The target is a HicB-like antitoxin domain-containing protein from Bacillota, possibly just one domain of it: MKKLLYPACFYPCEEQEGYTVVVPDLPGCVTQGKSLIDAIGMAVDAASGWVLDEMEDGKPIPPASKIEDVQADERPGGFVKLIELDADALRPAE

The starting binder is a nanobody (VHH) of 123 residues: QVQLVESGGGMVQPGGSLRLSCAASGFRFSHAFSHWVRRAPGKGPEWVSTISGYRGSIYYADSVKGRFTISRDNAKNTLYLQMNSLKPEDTALYYCAKSRSFLYGDLSFIDYWGQGTQVTVSS

The predicted pose of the binder on its target:
Amino acid sequence: MKKLLYPACFYPCEEQEGYTVVVPDLPGCVTQGKSLIDAIGMAVDAASGWVLDEMEDGKPIPPASKIEDVQADERPGGFVKLIELDADALRPAE
Amino acid sequence: QVQLVESGGGMVQPGGSLRLSCAASGFRFSHAFSHWVRRAPGKGPEWVSTISGYRGSIYYADSVKGRFTISRDNAKNTLYLQMNSLKPEDTALYYCAKSRSFLYGDLSFIDYWGQGTQVTVSS
Repeated sequence: MKKLLYPACFYPCEEQEGYTVVVPDLPGCVTQGKSLIDAIGMAVDAASGWVLDEMEDGKPIPPASKIEDVQADERPGGFVKLIELDADALRPAE
Repeated sequence: QVQLVESGGGMVQPGGSLRLSCAASGFRFSHAFSHWVRRAPGKGPEWVSTISGYRGSIYYADSVKGRFTISRDNAKNTLYLQMNSLKPEDTALYYCAKSRSFLYGDLSFIDYWGQGTQVTVSS
């Protein structure tokens, strides 16, 4: 069973509770959650869907950066966490 | 070829109920973010509700909280919107939509829209 872990940058929302999340290795993969736990789950949802769409199009899956090579410095208060994509969503069809 | 086909719209009295359905095909339904968006006459699109792909997290616009319920049946690739306590202000063309991501009230991430189903709430 293949595990896919990507570093994700979390930025506190300015005027409400929650976080905006960017997955830098997956261009255009941006989402938001209303708490840290929600934002982690939303990021897993968004990144897994992103990768699945690319796989169905026959495109290569971007390699994950090492977490130490990723900086969440686009906005104040940013930090990085690894997210693990849903392995079942990424299984090839038999 | 992504397809989203809405149904269940109609005319209803204030205080009444309707259940909208959206039949989805051409993508992995259980892994996409699914949305209901409405457009009232003479107005721009208004986000109504979202259900996330894997976690099934559910979000509502303030204007519909407590009255509308989003749900889905992954075995049938169908999204639902149960609308209760309908008001004339709920009159709109209701769209089913999908996306890879979700930002509250931000429609710019929507990948595909259905054709819409009309809901009219009138005495």

The site takes in the target's V30 to G33 strand, K34 in the loop after it, a helical stretch from I37 to E56, and the C-terminal region around D86 and A89. Along the helical stretch, acidic D38, D45 and D53 are interspersed with nonpolar M42, W50 and L52. Numbering is sequential along each chain and follows no antibody scheme. All structures and binding outcomes here are computed predictions, not measurements. Each round alters the best design so far, called the template.

Round 1 makes the substitution F33Y in CDR1, which is predicted to be tolerated, with no real gain. The phenylalanine rests against target M42, D45 and A46. Tyrosine keeps that seat and adds hydrogen bonds to target T31 and the M42 backbone, which may only repay the cost of taking a hydroxyl out of water. The template keeps F33.

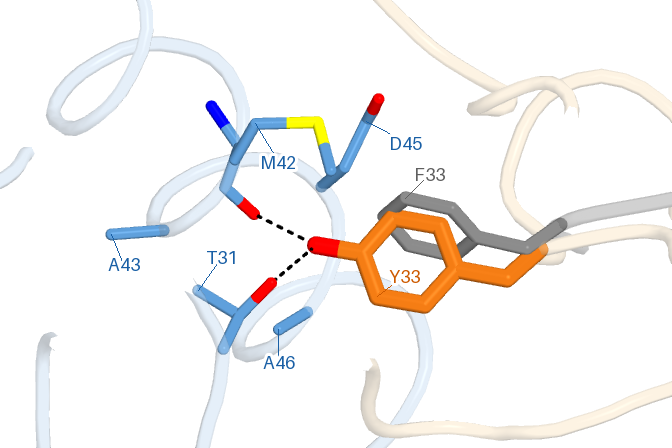
F33Y beside target T31, M42, D45 and A46, with the old side chain gray, the new one orange and target residues blue. Here and below, any dashes link polar atoms that lie close in one sampled model; the discussion ignores those that don't recur across predictions.

Round 2 tries S101T in CDR3, and it comes out level in the prediction. Serine hydrogen-bonds to the backbone of target V30. Threonine also has a hydroxyl, keeps that bond and adds another to target T31, without evident benefit. S101 stays.

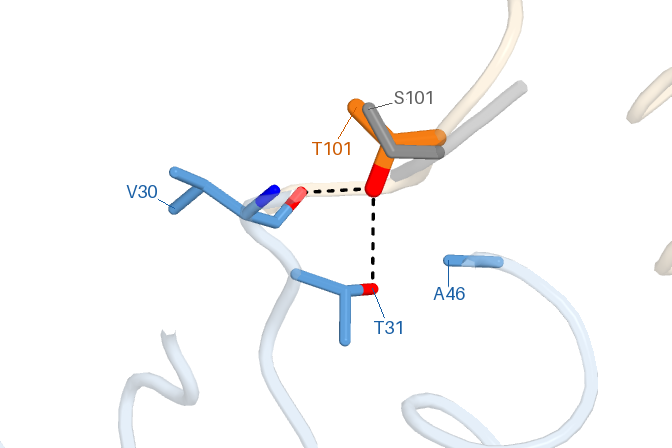
S101T with target V30, T31 and A46.

Round 3 pairs S52I with Y59F in CDR2, and together they are predicted to diminish binding. In the template, S52 hydrogen-bonds to target D45 and Y59 to target D38. The variant cannot be placed reliably, so its contacts are unknown. Both substitutions remove a hydroxyl that faces an acid, a plausible cost, but neither can be blamed alone. The pair is dropped.

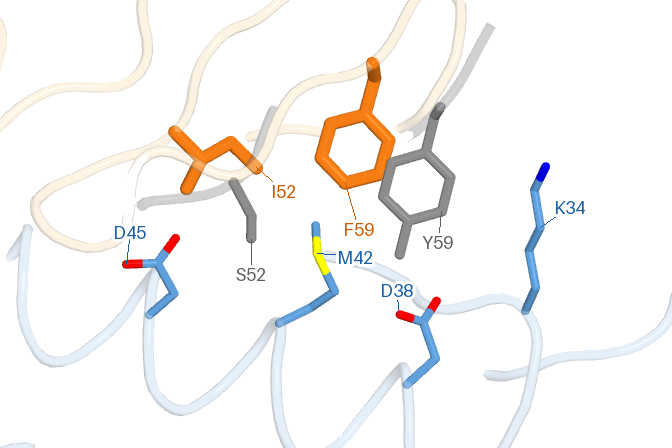
S52I and Y59F with target K34, D38, M42 and D45.

In round 4, R100W and S101I go into CDR3 and come out behind in the prediction. Binder R100 lies against target W50 and forms salt bridges with D53 and E54, while binder S101 bonds to the strand. There is no dependable model of the new complex, though losing both a positive charge and a hydroxyl could explain the result. Neither substitution is kept.

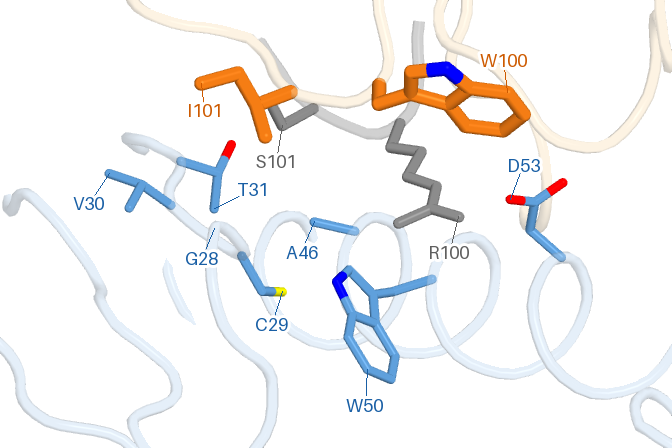
R100W and S101I near target V30, T31, W50 and D53.

Round 5, F33M, leaves predicted binding about where it was. Methionine still touches target M42 and A46 but gives up D45, and a few contacts shift elsewhere. Phenylalanine, tyrosine and methionine all fare alike, which suggests that a sizeable, mostly nonpolar side chain is enough here. The template is unchanged.

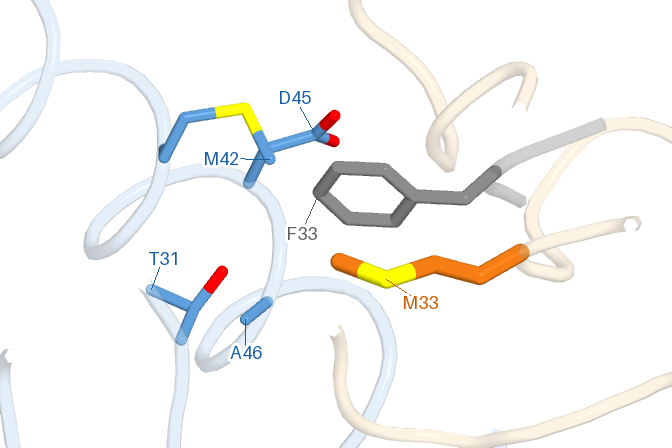
F33M with target T31, M42, D45 and A46.

Round 6 brings R28M into CDR1, and this is predicted to be neutral. Arginine leans on target L52 and E56, whereas methionine reaches only L52. The positive charge therefore seems to count for little in this template, which retains R28.

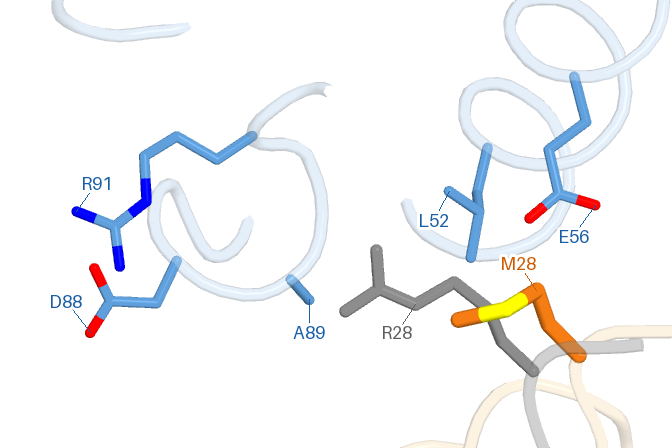
R28M among target L52, E56, A89 and R91.

Round 7 tests F102P in CDR3, which is predicted to be severely damaging. The backbone of F102 hydrogen-bonds to target T31 and to the backbone of Q32, and the residue also sits against M42. The proline variant yields no trustworthy pose. Proline lacks a backbone NH, restricts the loop's shape and removes the aromatic ring, any of which might upset the pairing with the strand. F102 stays.

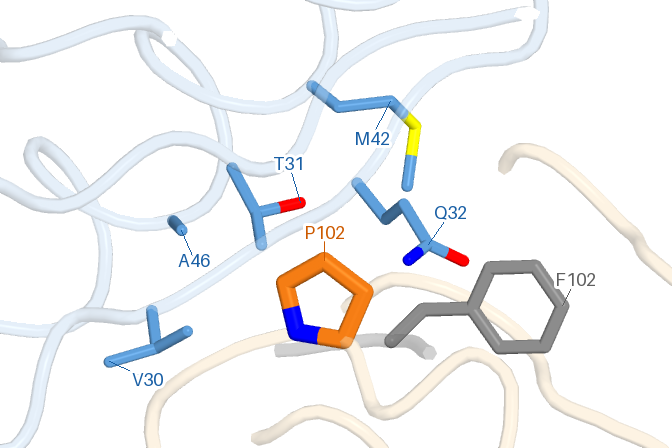
F102P with target V30, T31, Q32 and M42.

Round 8 is Y59E, and the prediction hardly moves. Tyrosine bonds to target D38 and touches M42. Glutamate instead forms a salt bridge with target K34, while also bringing its negative charge close to D38. The new attraction may roughly offset that repulsion and the lost contacts. The template holds on to Y59.

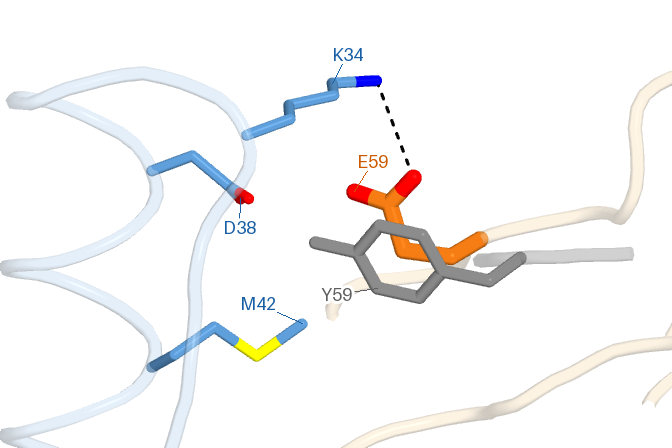
Y59E with target K34, D38 and M42.

Round 9 introduces R55H in CDR2, which is predicted to boost binding greatly. Arginine contacts target G41 and bonds to D45 through its own backbone. Histidine does the same, and also meets target M42 and hydrogen-bonds to D38. Nearby, binder G53 and S57 gain bonds to target D45 and D38 respectively, although binder Y54 and Y104 lose some packing. The compact ring probably fits better over the glycine and lets the loop settle on the helix. This variant becomes the template.

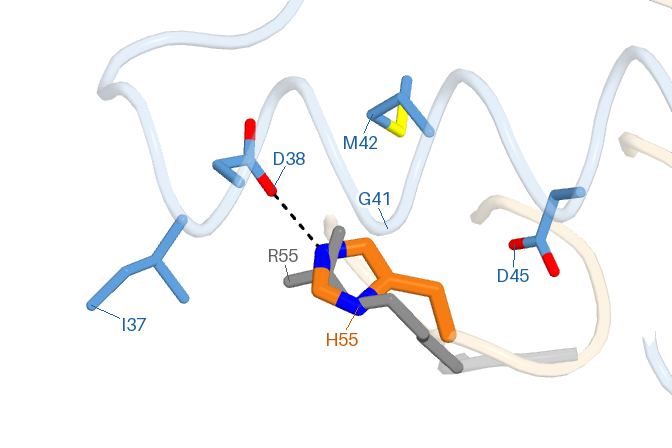
R55H against target D38, G41, M42 and D45.

Round 10 combines H31G in CDR1 with Y59A, and the pair comes out far behind in the prediction. Binder H31 rests on target A89, while glycine only grazes G49. In this template, Y59 bonds to target D38 and the K34 backbone and lies against K34 and M42, but alanine makes no lasting contact. Stripping side chains from both ends of the site is the likely cause, with the share of each unresolved. Both are discarded.

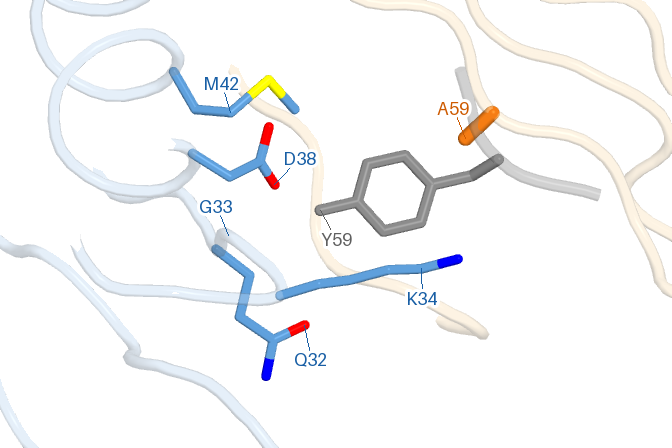
Y59A with target Q32, K34, D38 and M42.

Round 11 combines H31M with Y54R in CDR2, and the pair comes out far ahead in the prediction. Methionine keeps the histidine's contact with target A89 and extends to D86. Arginine preserves the tyrosine's backbone bond to target D45 and its contact with D86, then adds salt bridges to D86 and D88. A cation suits this acidic patch and methionine suits the alanine beside it, but their contributions cannot be separated. Both enter the template.

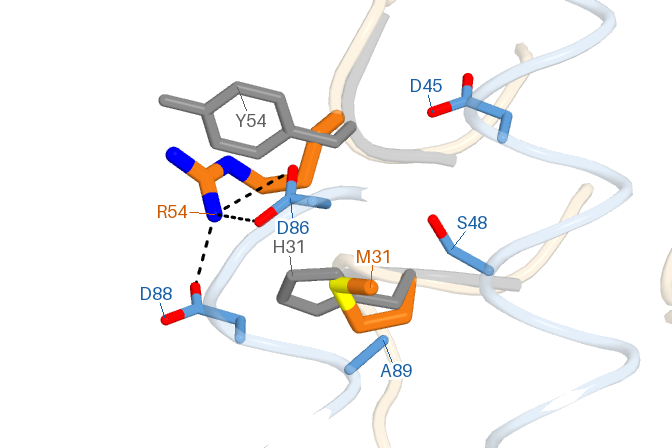
H31M and Y54R with target D45, D86, D88 and A89.

In round 12, R28S plus R100Y is predicted to diminish binding. Binder R28 now touches target L52 and A93 and bonds to the backbones of D88 and R91, none of which serine maintains. Tyrosine at binder position 100 lies on target G49 and D53, without the arginine's W50 contact or D53 salt bridge. Shorter reach at one position, lost charge at the other, or both could be responsible. The template keeps its arginines.

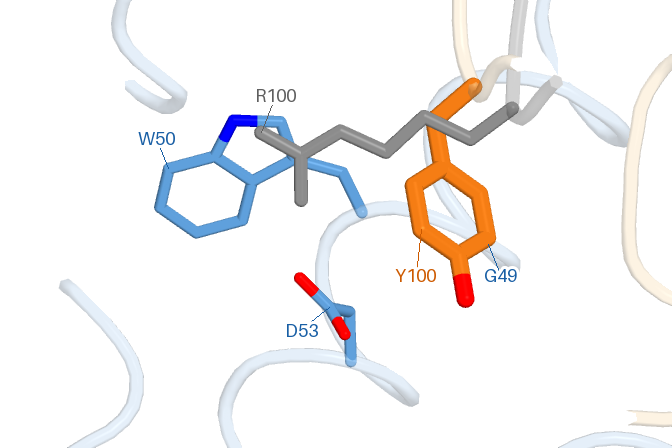
R100Y with target G49, W50 and D53.

Round 13 makes S52Y and F102V, a combination predicted to be highly damaging. Binder S52 bonds to target D45 and touches M42, while F102 pairs with the strand and covers target Q32 and M42. With no reliable placement of the variant, the reason is conjecture: tyrosine may crowd a space that fits serine, and valine may underfill the space left by the ring. Neither goes forward.

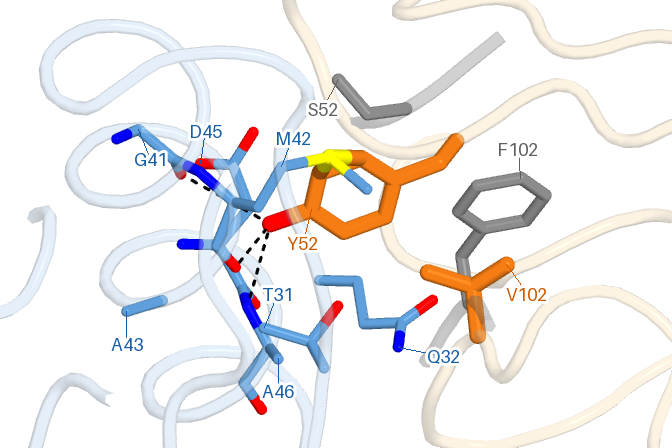
S52Y and F102V around target T31, Q32, M42 and D45.

Round 14 puts A32Y into CDR1, and it is predicted to be advantageous. Alanine has no consistent contact with the target. Tyrosine reaches across target G49, L52 and D53 and hydrogen-bonds to D53. Some neighbouring contacts rearrange, including the loss of the salt bridge from binder R54 to target D88. The ring apparently makes up for this by covering the flat helix surface at the glycine. Y32 joins the template.

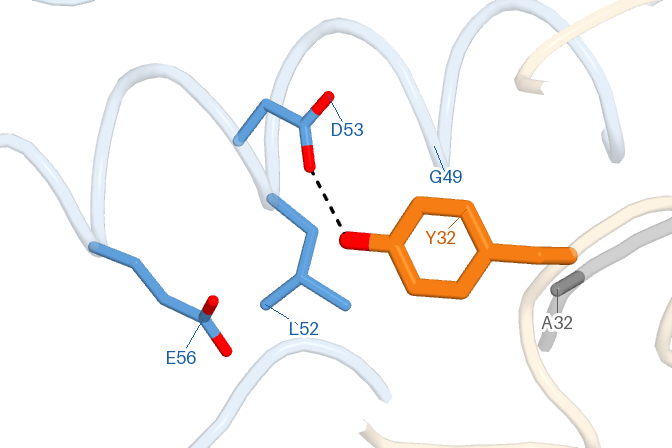
A32Y with target G49, L52, D53 and E56.

Round 15, S101P, falls behind in the prediction. The serine's bond to the backbone of target V30 disappears, and proline merely brushes V30, T31 and A46. Since threonine keeps that bond and is tolerated, the hydroxyl probably matters, though proline may also strain the loop. S101 is retained.

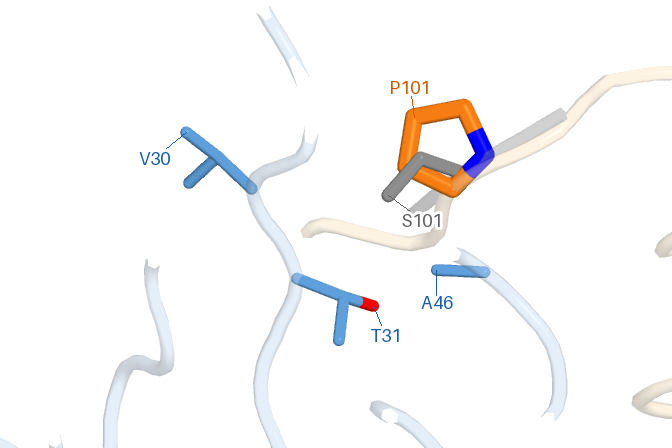
S101P beside target V30, T31 and A46.

Round 16 tries R100K, which is predicted to be tolerated. Lysine reproduces the arginine's contacts with target G49, W50 and D53, including the salt bridge to D53. A long chain with a positive tip seems to serve in either form, and the template stays with R100.

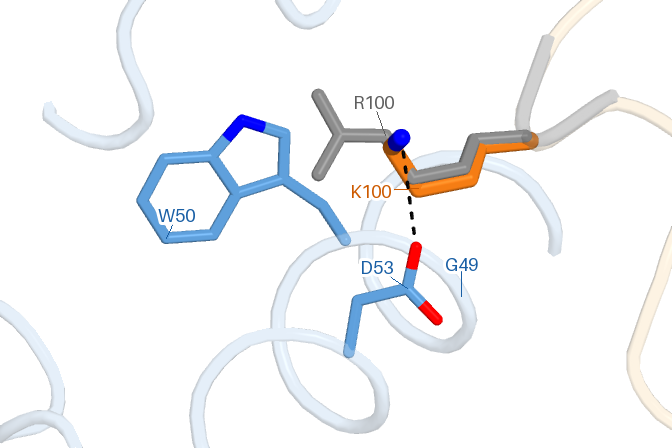
R100K with target G49, W50 and D53.

Round 17 makes M31V, and predicted binding is essentially unchanged. Both side chains nestle against target L52 and A89, so the smaller nonpolar residue appears sufficient. M31 remains.

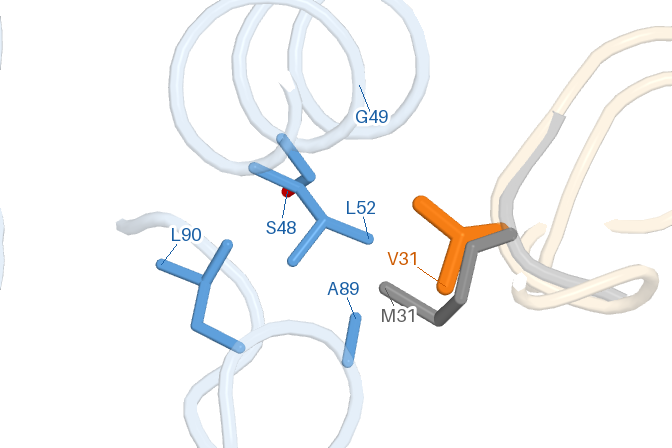
M31V near target S48, L52, A89 and L90.

The best design overall is the template from round 14. It carries H31M, A32Y, Y54R and R55H, has a confidently modelled interface, and comes out far ahead of the start in the prediction.

Its sequence is: QVQLVESGGGMVQPGGSLRLSCAASGFRFSMYFSHWVRRAPGKGPEWVSTISGRHGSIYYADSVKGRFTISRDNAKNTLYLQMNSLKPEDTALYYCAKSRSFLYGDLSFIDYWGQGTQVTVSS

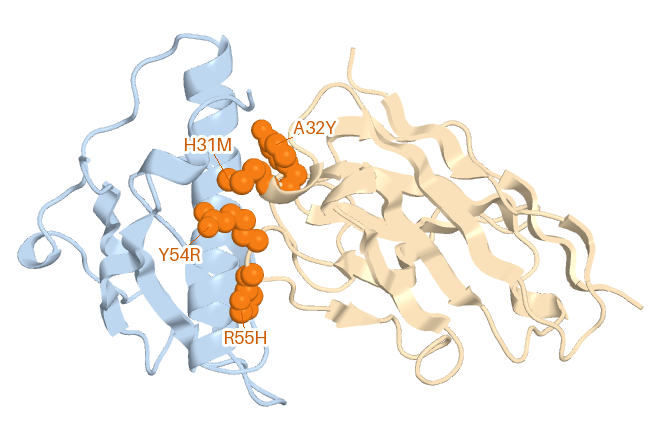
The final complex, with the target pale blue, the binder pale orange and the side chains that differ from the start as orange spheres.

Against this target, the predictions favor a binder that fits closely along the helix and offers its acids hydrogen bond donors or positive charge. In CDR2, that means histidine at 55 over target G41 and next to D38, with a small hydroxyl at 52 facing target D45. Position 59 accepts tyrosine or glutamate, both of which can reach target K34. Arginine at 54 complements target D86, although its support comes only from a paired substitution.

In CDR1, they favor tyrosine at 32 across target G49, L52 and D53, a sizeable, mostly nonpolar residue at 33 on target M42 and A46, methionine or valine at 31, and a long side chain at 28. In CDR3, they favor arginine or lysine at 100 for target D53, serine or threonine at 101 for the target's V30 backbone, and phenylalanine at 102 with its backbone paired to the strand.

The clearest thing to avoid is proline at binder position 101 or 102. On the less certain evidence of paired substitutions, the predictions also disfavor bulk at 52, an uncharged aromatic at 100, valine at 102, and cutting 28, 31 or 59 back to a very small residue.